Scientist: The target is an Rrf2 family transcriptional regulator from Chloroflexota: MRVSAKELYGLRAMGEFARHYGQGPLSLADVARSQGISQPYLEQIAADLRRAGLLCSKRGAQGGYTLARSPSTMTAGDVIRALEGNILPVQCMADEMCVPCSHEEGCTARGMWEVVRDRLVETLDSMTLADL

The starting binder is a nanobody: QVQLVESGGGLVQAGGSLRLSCAASRRDDSISVTAWFRQAPGKEREFVAKILYVIDLTTYGDSVKGRFTISRDKGKNTVYLQMDSLKPEDTAVYYCAAWDKRLRPGEDTFYSYWGQGTQVTVSS

Here is the predicted structure of the unmutated complex.
């Protein structure tokens, strides 16, 4: 089980936006430089986060991005779901990406992975962006 | 359906200590975060401390770091706030709040349940 680069960099970027919340828009170029993320990759991440309603873009010569709401109401789980669609410890739990288990109805390993997923979800959803 | 009841407030001299308790009305395994907030008259509600049950992570507001300690008694469904080295600036109504992991946070608040508050008064 590994954290994807998208998840890692997405959380780093959102931490930076949370620290600047209320101080006006922050450009992706500044975030990319401060967090060590390639700007094209960060643009992809920001698009997903905006589509999910976690970031707002501002137009203009010195435009940028802001959090869509207070960092105290957004969680790490919200960010991960926006970037990956779900919070799952293994791929076979995802309906769209699951390789069928030949004994899915009686598979005891799936029960164990559901417990792991529930703990992962609880952990990520209990941590707000204001905690960063 | 879950009710939070704060207790332990009162009048104390500056430099003194109090321990606040936040008791849930019944055992509820879905509560996953408990926090303390405070509000002085005419001021906005201020974050004091919280504890995340899954990993026992505690965090504190800057004004209380090093003086206050949040802890949990899992067996009694109770969360405590130990307040040491109290100052007159700590005078406020203290509220506990809890997040139920089955419920989504609202747009304006993370917490699902709020207590009615307990008064803490710190005299010079």
């Amino acid at each position: 089980m590994r954290v994807s680069a998208k998840e890692l960099y997405g959380l780093r970027a959102m931490g930076e936006f949370a620290r600047h919340y209320g101080q006006g828009p922050l450009s992706l170029a500044d975030v990319a430089r401060s967090q060590g993320i390639s700007q094209p990759y960060l643009e992809q991440i920001a698009a997903d986060l905006r589509r999910a309603g976690l970031l707002c873009s501002k137009r203009g010569a010195q435009g940028g991005y802001t959090l869509a709401r207070s960092p105290s109401t957004m969680t790490a789980g919200d960010v991960i779901r926006a970037l990956e669609g779900n919070i799952l410890p293994v791929q076979c739990m995802a309906d769209e990406m699951c390789v069928p288990c030949s004994h899915e109805e009686g598979c005891t390993a799936r029960g164990m992975w559901e417990v792991v997923r529930d703990r992962l979800v609880e952990t990520l959803d209990s941590m707000t962006l204001a905690d960063l | 359906q879950v009710q939070l009841v704060e207790s332990g407030g009162g009048l104390v001299q500056a430099g003194g200590s109090l321990r606040l308790s936040c008791a849930a009305s019944r055992r509820d395994d879905s509560i996953s975060v408990t926090a303390w907030f405070r509000q002085a008259p005419g001021k906005e509600r201020e974050f004091v401390a919280k504890i995340l049950y899954v990993i026992d992570l505690t965090t504190y507001g800057d004004s209380v770091k090093g003086r206050f300690t949040i802890s949990r008694d899992k067996g009694k469904n109770t969360v405590y706030l130990q307040m040491d080295s109290l100052k007159p600036e700590d005078t406020a109504v203290y509220y506990c709040a809890a997040w139920d992991k089955r419920l989504r946070p609202g747009e304006d608040t993370f917490y699902s349940y709020w207590g009615q508050g307990t008064q803490v008064t710190v005299s010079s």

Where do they meet?

Colleague: At a site built around target Glu122, Thr123, Asp125, Ser126 and Asp131 in helices, and Thr75, Met127 and Thr128 in loops. Numbering runs sequentially along each chain, without an antibody scheme. All structures and binding outcomes here are computed predictions, not measurements.

Scientist: What does Ser32Lys + Leu52Gln do to the nanobody?

Colleague: Ser32 in CDR1 hydrogen-bonds to target Glu122, and Leu52 in CDR2 rests on target Ser126. The pair is predicted to weaken binding and is dropped. No reliable pose emerges, so losing that bond or the nonpolar packing is only a possible cause.

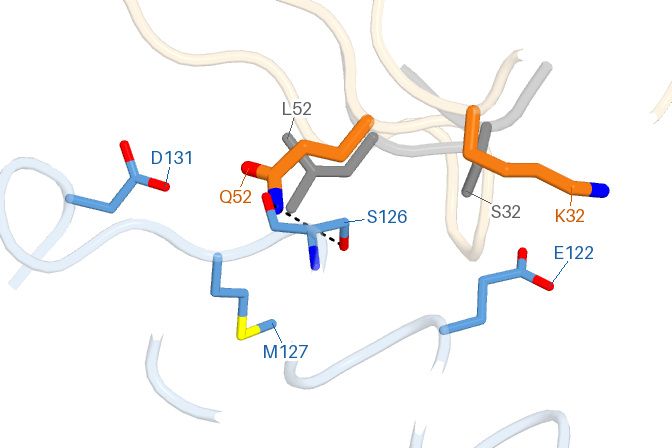
Ser32Lys + Leu52Gln by target Glu122, Ser126, Met127 and Asp131, with old side chains gray, new ones orange and target residues blue. Dashes in these pictures mark polar contacts in a single prediction; only those that persist from model to model count as bonds in the text.

Scientist: And Thr59Gly + Phe110Asn?

Colleague: Thr59 in CDR2 grazes target Asp131, while Phe110 in CDR3 lies across target Thr75, Ser126 and Thr128. Computed binding goes down sharply, so the starting design stays. The mutant's placement is uncertain, but a small amide probably cannot replace the ring's broad contact.

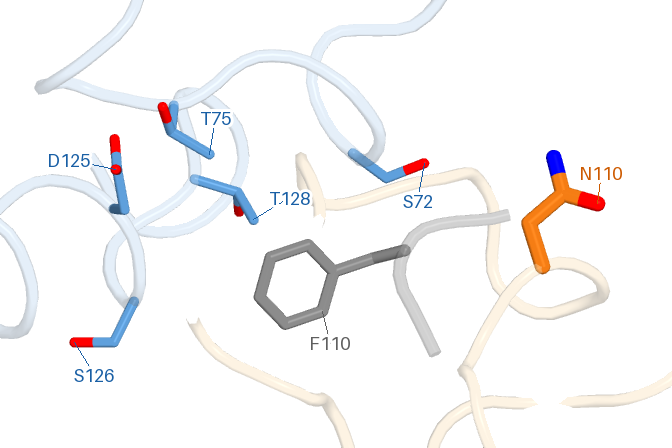
Phe110Asn, overlaid on the earlier pose, by target Thr75, Ser126 and Thr128.

Scientist: What about Leu52Ile + Leu57Arg?

Colleague: Leu52 meets target Ser126, and Leu57, also in CDR2, has no consistent partner. This mutant is a better predicted binder and becomes the best design so far. Ile52 keeps the contact, and Arg57 brushes target Met127. Isoleucine's branching may fit better, though either change could be responsible.

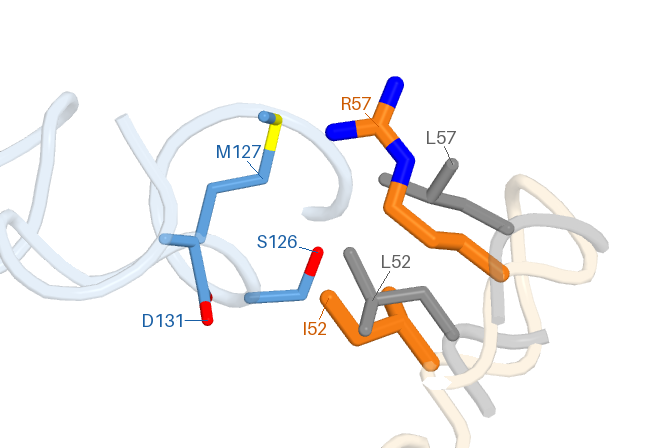
Leu52Ile + Leu57Arg by target Ser126, Met127 and Asp131.

Scientist: How does Val54Ile + Phe110Trp compare with that?

Colleague: Val54 in CDR2 sits against target Glu122 and Thr123, and Phe110 covers target Thr75, Ser126 and Thr128. The changes are predicted to be harmful and are not kept. Ile54 meets target Arg119 and Glu122, while Trp110 retains the old ring's partners. Extra bulk at either position may fit less well.

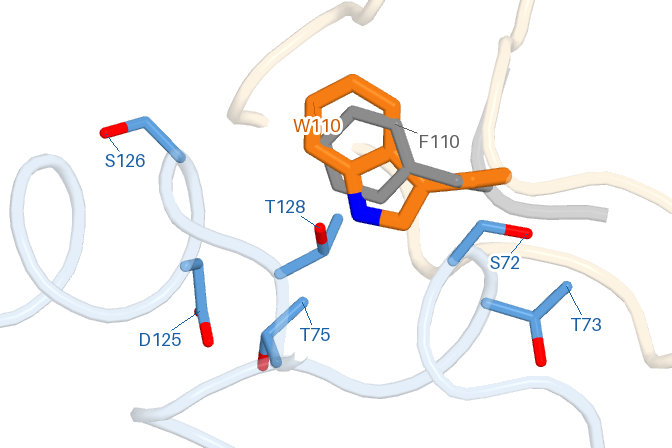
Phe110Trp by target Thr75, Ser126 and Thr128.

Scientist: And Lys50Asn + Arg57Met?

Colleague: Lys50 in CDR2 forms a salt bridge with target Asp131, and Arg57 skims target Met127. Computed binding falls steeply, so both stay as they were. There is no dependable pose, but asparagine is short and neutral, making the lost bridge a likely cause.

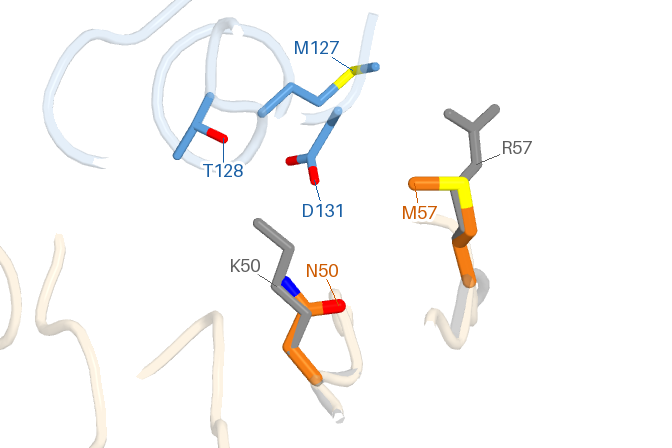
Lys50Asn + Arg57Met, overlaid on the earlier pose, by target Met127, Thr128 and Asp131.

Scientist: What happens with Ile52Leu + Asp108Gly?

Colleague: Ile52 rests on target Ser126, and Asp108 in CDR3 just reaches target Thr73. The mutant is a poorer predicted binder and is set aside. Leu52 keeps the same partner, and Gly108 grazes target Arg69 and Thr73, so the contacts explain little. A preference for isoleucine at 52 would fit, but is not isolated.

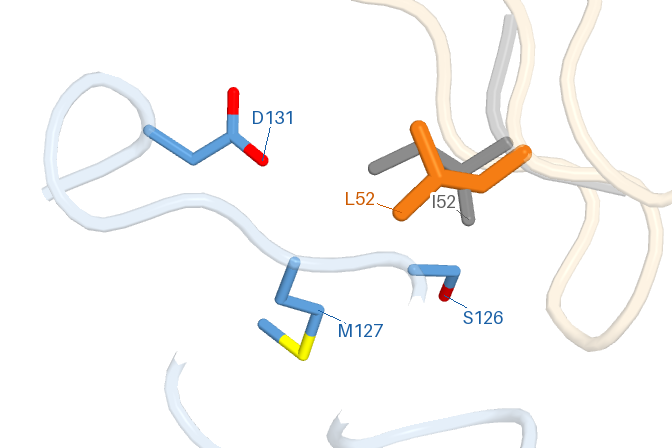
Ile52Leu by target Ser126, Met127 and Asp131.

Scientist: And Arg104Lys + Phe110Leu?

Colleague: Arg104 in CDR3 forms salt bridges with target Asp78 and Asp125, close to the like charge of target Arg81. Phe110 spans target Thr75, Ser126 and Thr128. The pair is predicted to weaken binding greatly and is discarded. Without a trustworthy pose, I can only suggest that leucine lacks the flat surface needed, or that lysine bridges the acids less well.

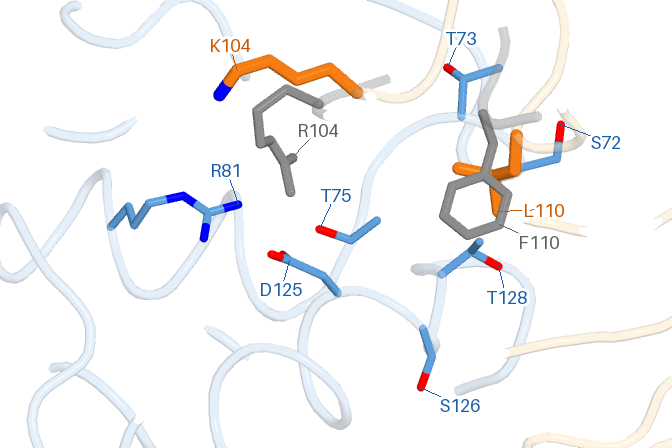
Arg104Lys + Phe110Leu by target Thr75, Arg81, Asp125, Ser126 and Thr128.

Scientist: What about Gly106Asn + Glu107Pro?

Colleague: In CDR3, Gly106 has no lasting contact, and Glu107 lightly touches target Arg69 and Thr73. Computed binding goes up, and both changes carry forward. Pro107 leans on target Arg69, with backbone hydrogen bonds to it and target Thr73, which Asn106 brushes. Binder Pro105 also settles against target Thr75. Proline may stiffen the loop in a suitable shape, though asparagine could contribute.

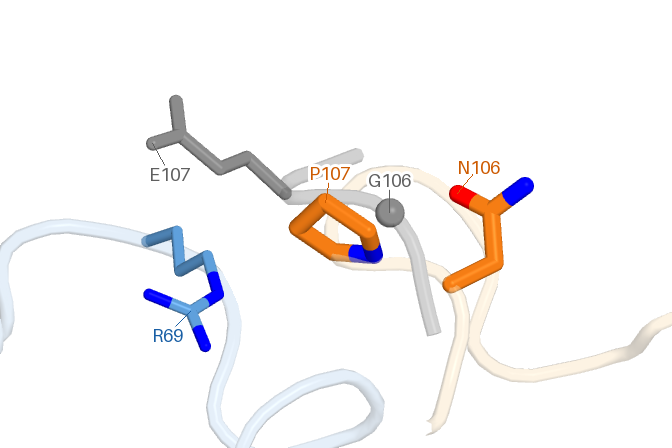
Gly106Asn + Glu107Pro by target Arg69.

Scientist: How does Val33Ile + Lys50Asn fare?

Colleague: Val33 in CDR1 presses on target Ser126, and Lys50 pairs with target Asp131. This is a far poorer predicted binder, so the best design so far stands. It cannot be placed reliably. Both mutants containing Lys50Asn suffer badly, which points to the salt bridge, although each carries another change.

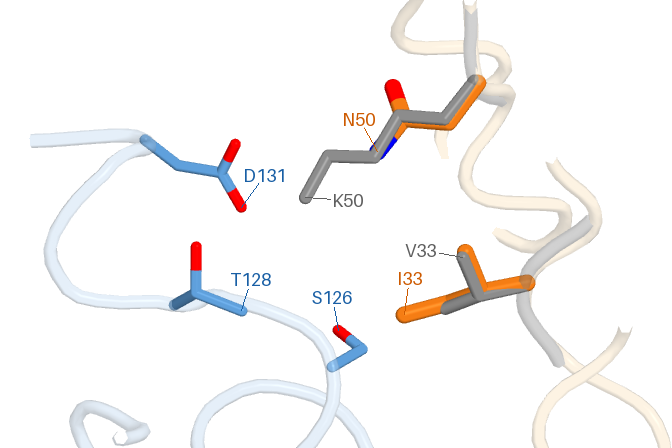
Val33Ile + Lys50Asn, overlaid on the earlier pose, by target Ser126, Thr128 and Asp131.

Scientist: And Thr59Arg + Phe110Tyr?

Colleague: Thr59 skims target Asp131, and Phe110 lies on target Thr75, Ser126 and Thr128. The pair is predicted to be helpful and is kept. Arg59 still only grazes that aspartate. Tyr110 packs against both threonines and hydrogen-bonds to the backbone of target Asp125. Its hydroxyl plausibly adds an anchor while preserving the ring, though arginine's charge may help too.

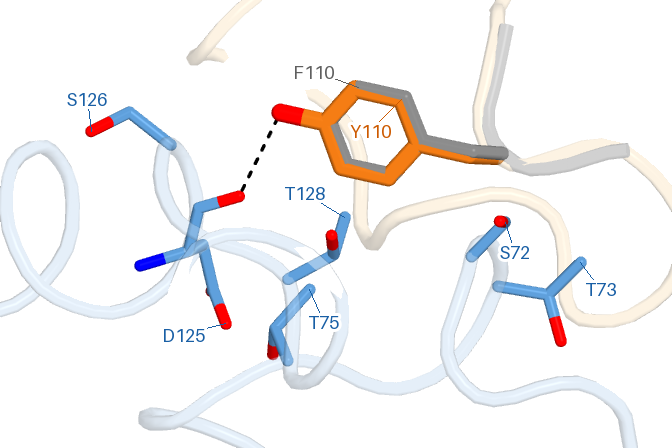
Phe110Tyr by target Thr75, Asp125, Ser126 and Thr128.

Scientist: What does Arg104His + Tyr110His do?

Colleague: Arg104 now lies against target Arg81, and Tyr110 holds target Thr75, Thr128 and the Asp125 backbone. Computed binding goes down, so neither change stays. His104 only brushes target Asp78 and Arg81. His110 keeps the hydrogen bond and meets target Ser126 and Thr128, while binder Lys50 gains packing against target Asp131. The histidines may be too short to cover target Arg81 and Thr75.

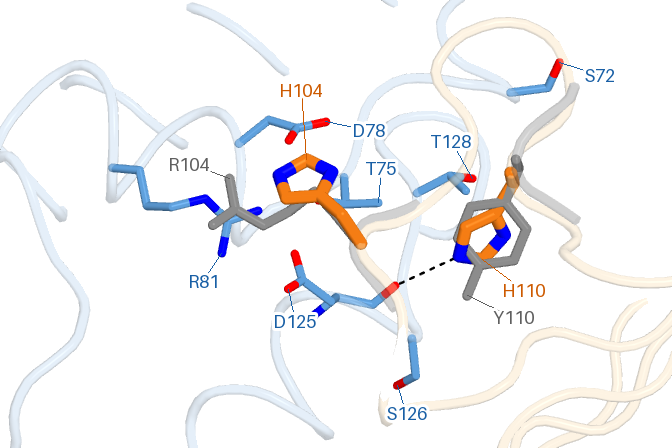
Arg104His + Tyr110His by target Thr75, Asp78, Arg81, Asp125, Ser126 and Thr128.

Scientist: And Val33Leu + Ile55Arg?

Colleague: Val33 contacts target Ser126, and Ile55 in CDR2 sits on target Met127. The changes are predicted to be very harmful and are dropped. No clear pose results. A charged side chain may suit the greasy methionine poorly, or leucine may crowd the serine.

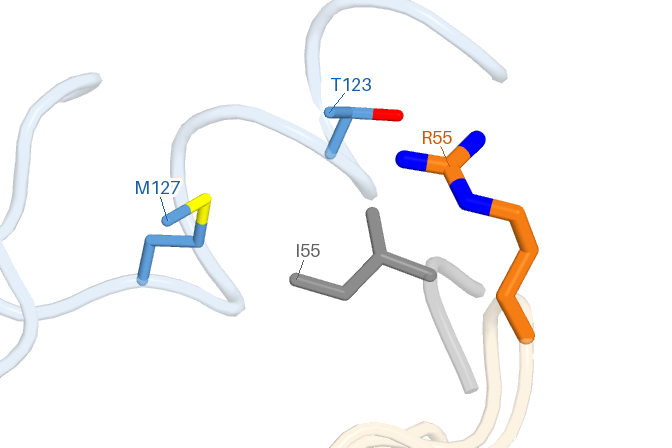
Ile55Arg, overlaid on the earlier pose, by target Thr123 and Met127.

Scientist: What about Val33Ile + Ile55Leu?

Colleague: The original partners are again target Ser126 and Met127. Computed binding drops a long way, so Val33 and Ile55 remain. Ile33 still meets the serine, but Leu55 has no stable contact. Shape seems to matter as well as hydrophobicity, at either or both positions.

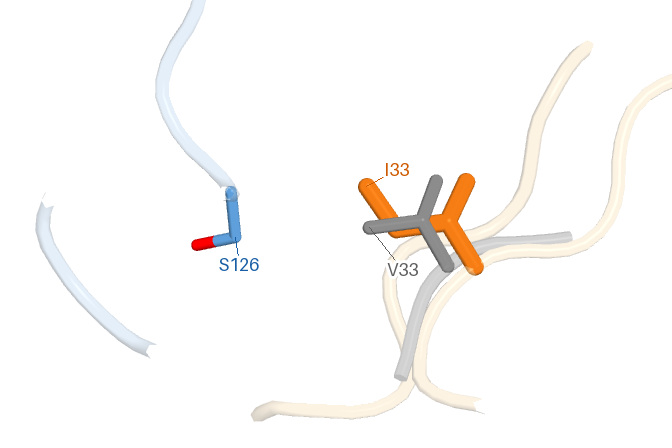
Val33Ile by target Ser126.

Scientist: And Thr109Tyr + Tyr110Ser?

Colleague: Thr109 in CDR3 grazes target Thr73, and Tyr110 engages target Thr75, Thr128 and the Asp125 backbone. The mutant is a much poorer predicted binder and is set aside. Its pose is unresolved, but serine probably cannot supply tyrosine's packing or reach.

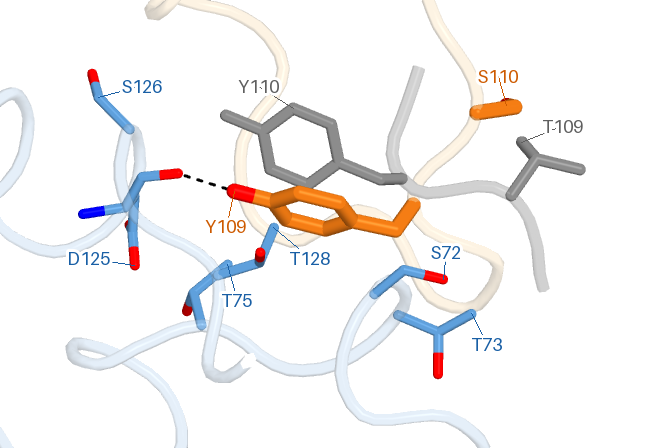
Thr109Tyr + Tyr110Ser by target Thr73, Thr75, Asp125 and Thr128.

Scientist: How about Ser32Tyr + Asp108Tyr?

Colleague: Ser32 packs against and hydrogen-bonds to target Glu122, and Asp108 skims target Thr73. The pair is predicted to weaken binding severely and is not kept. Tyr32 retains the packing without the bond, and Tyr108 brushes target Arg69 and Thr73. Binder Arg104 loses its packing against target Arg81, as does binder Pro105 against target Thr75 and Asp125. The added bulk may displace CDR3.

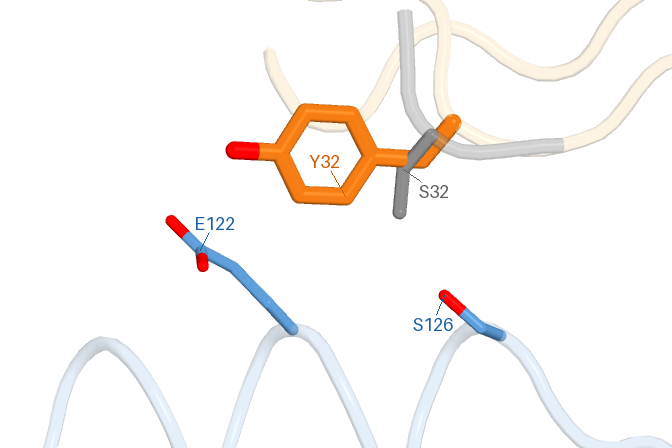
Ser32Tyr by target Glu122 and Ser126.

Scientist: Which design is best overall?

Colleague: The one carrying Leu52Ile + Leu57Arg + Thr59Arg + Gly106Asn + Glu107Pro + Phe110Tyr, a far better predicted binder than the start, with a confidently modelled interface: QVQLVESGGGLVQAGGSLRLSCAASRRDDSISVTAWFRQAPGKEREFVAKIIYVIDRTRYGDSVKGRFTISRDKGKNTVYLQMDSLKPEDTAVYYCAAWDKRLRPNPDTYYSYWGQGTQVTVSS

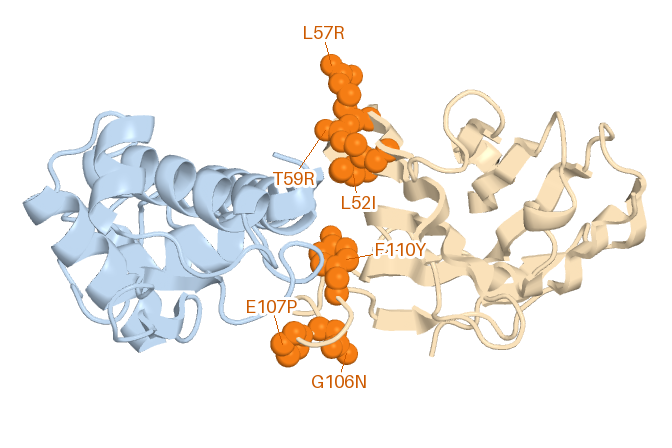
The final complex, with the target pale blue, the binder pale orange and side chains that differ from the start as orange spheres.

Scientist: What does this target want from a binder?

Colleague: Because the changes come in pairs, single-position preferences are inferences. The predictions favor lysine at binder position 50 for target Asp131, and a small hydrogen-bonding serine at 32 for target Glu122, which also forms a salt bridge with binder Lys101. They favor closely fitting branched side chains: Val33 and Ile52 on target Ser126, Val54 on target Glu122, and Ile55 on target Met127.

In CDR3, Trp99 covers target Asp125 and Ser126, though it is never varied. The predictions favor arginine at 104, the Asn106 and Pro107 pair beside target Thr73, and a six-membered aromatic ring at 110, preferably tyrosine reaching the backbone of target Asp125. They argue against removing the charge at 50, enlarging 32, 33 or 54, reshaping or charging 55, and putting tryptophan or a smaller side chain at 110.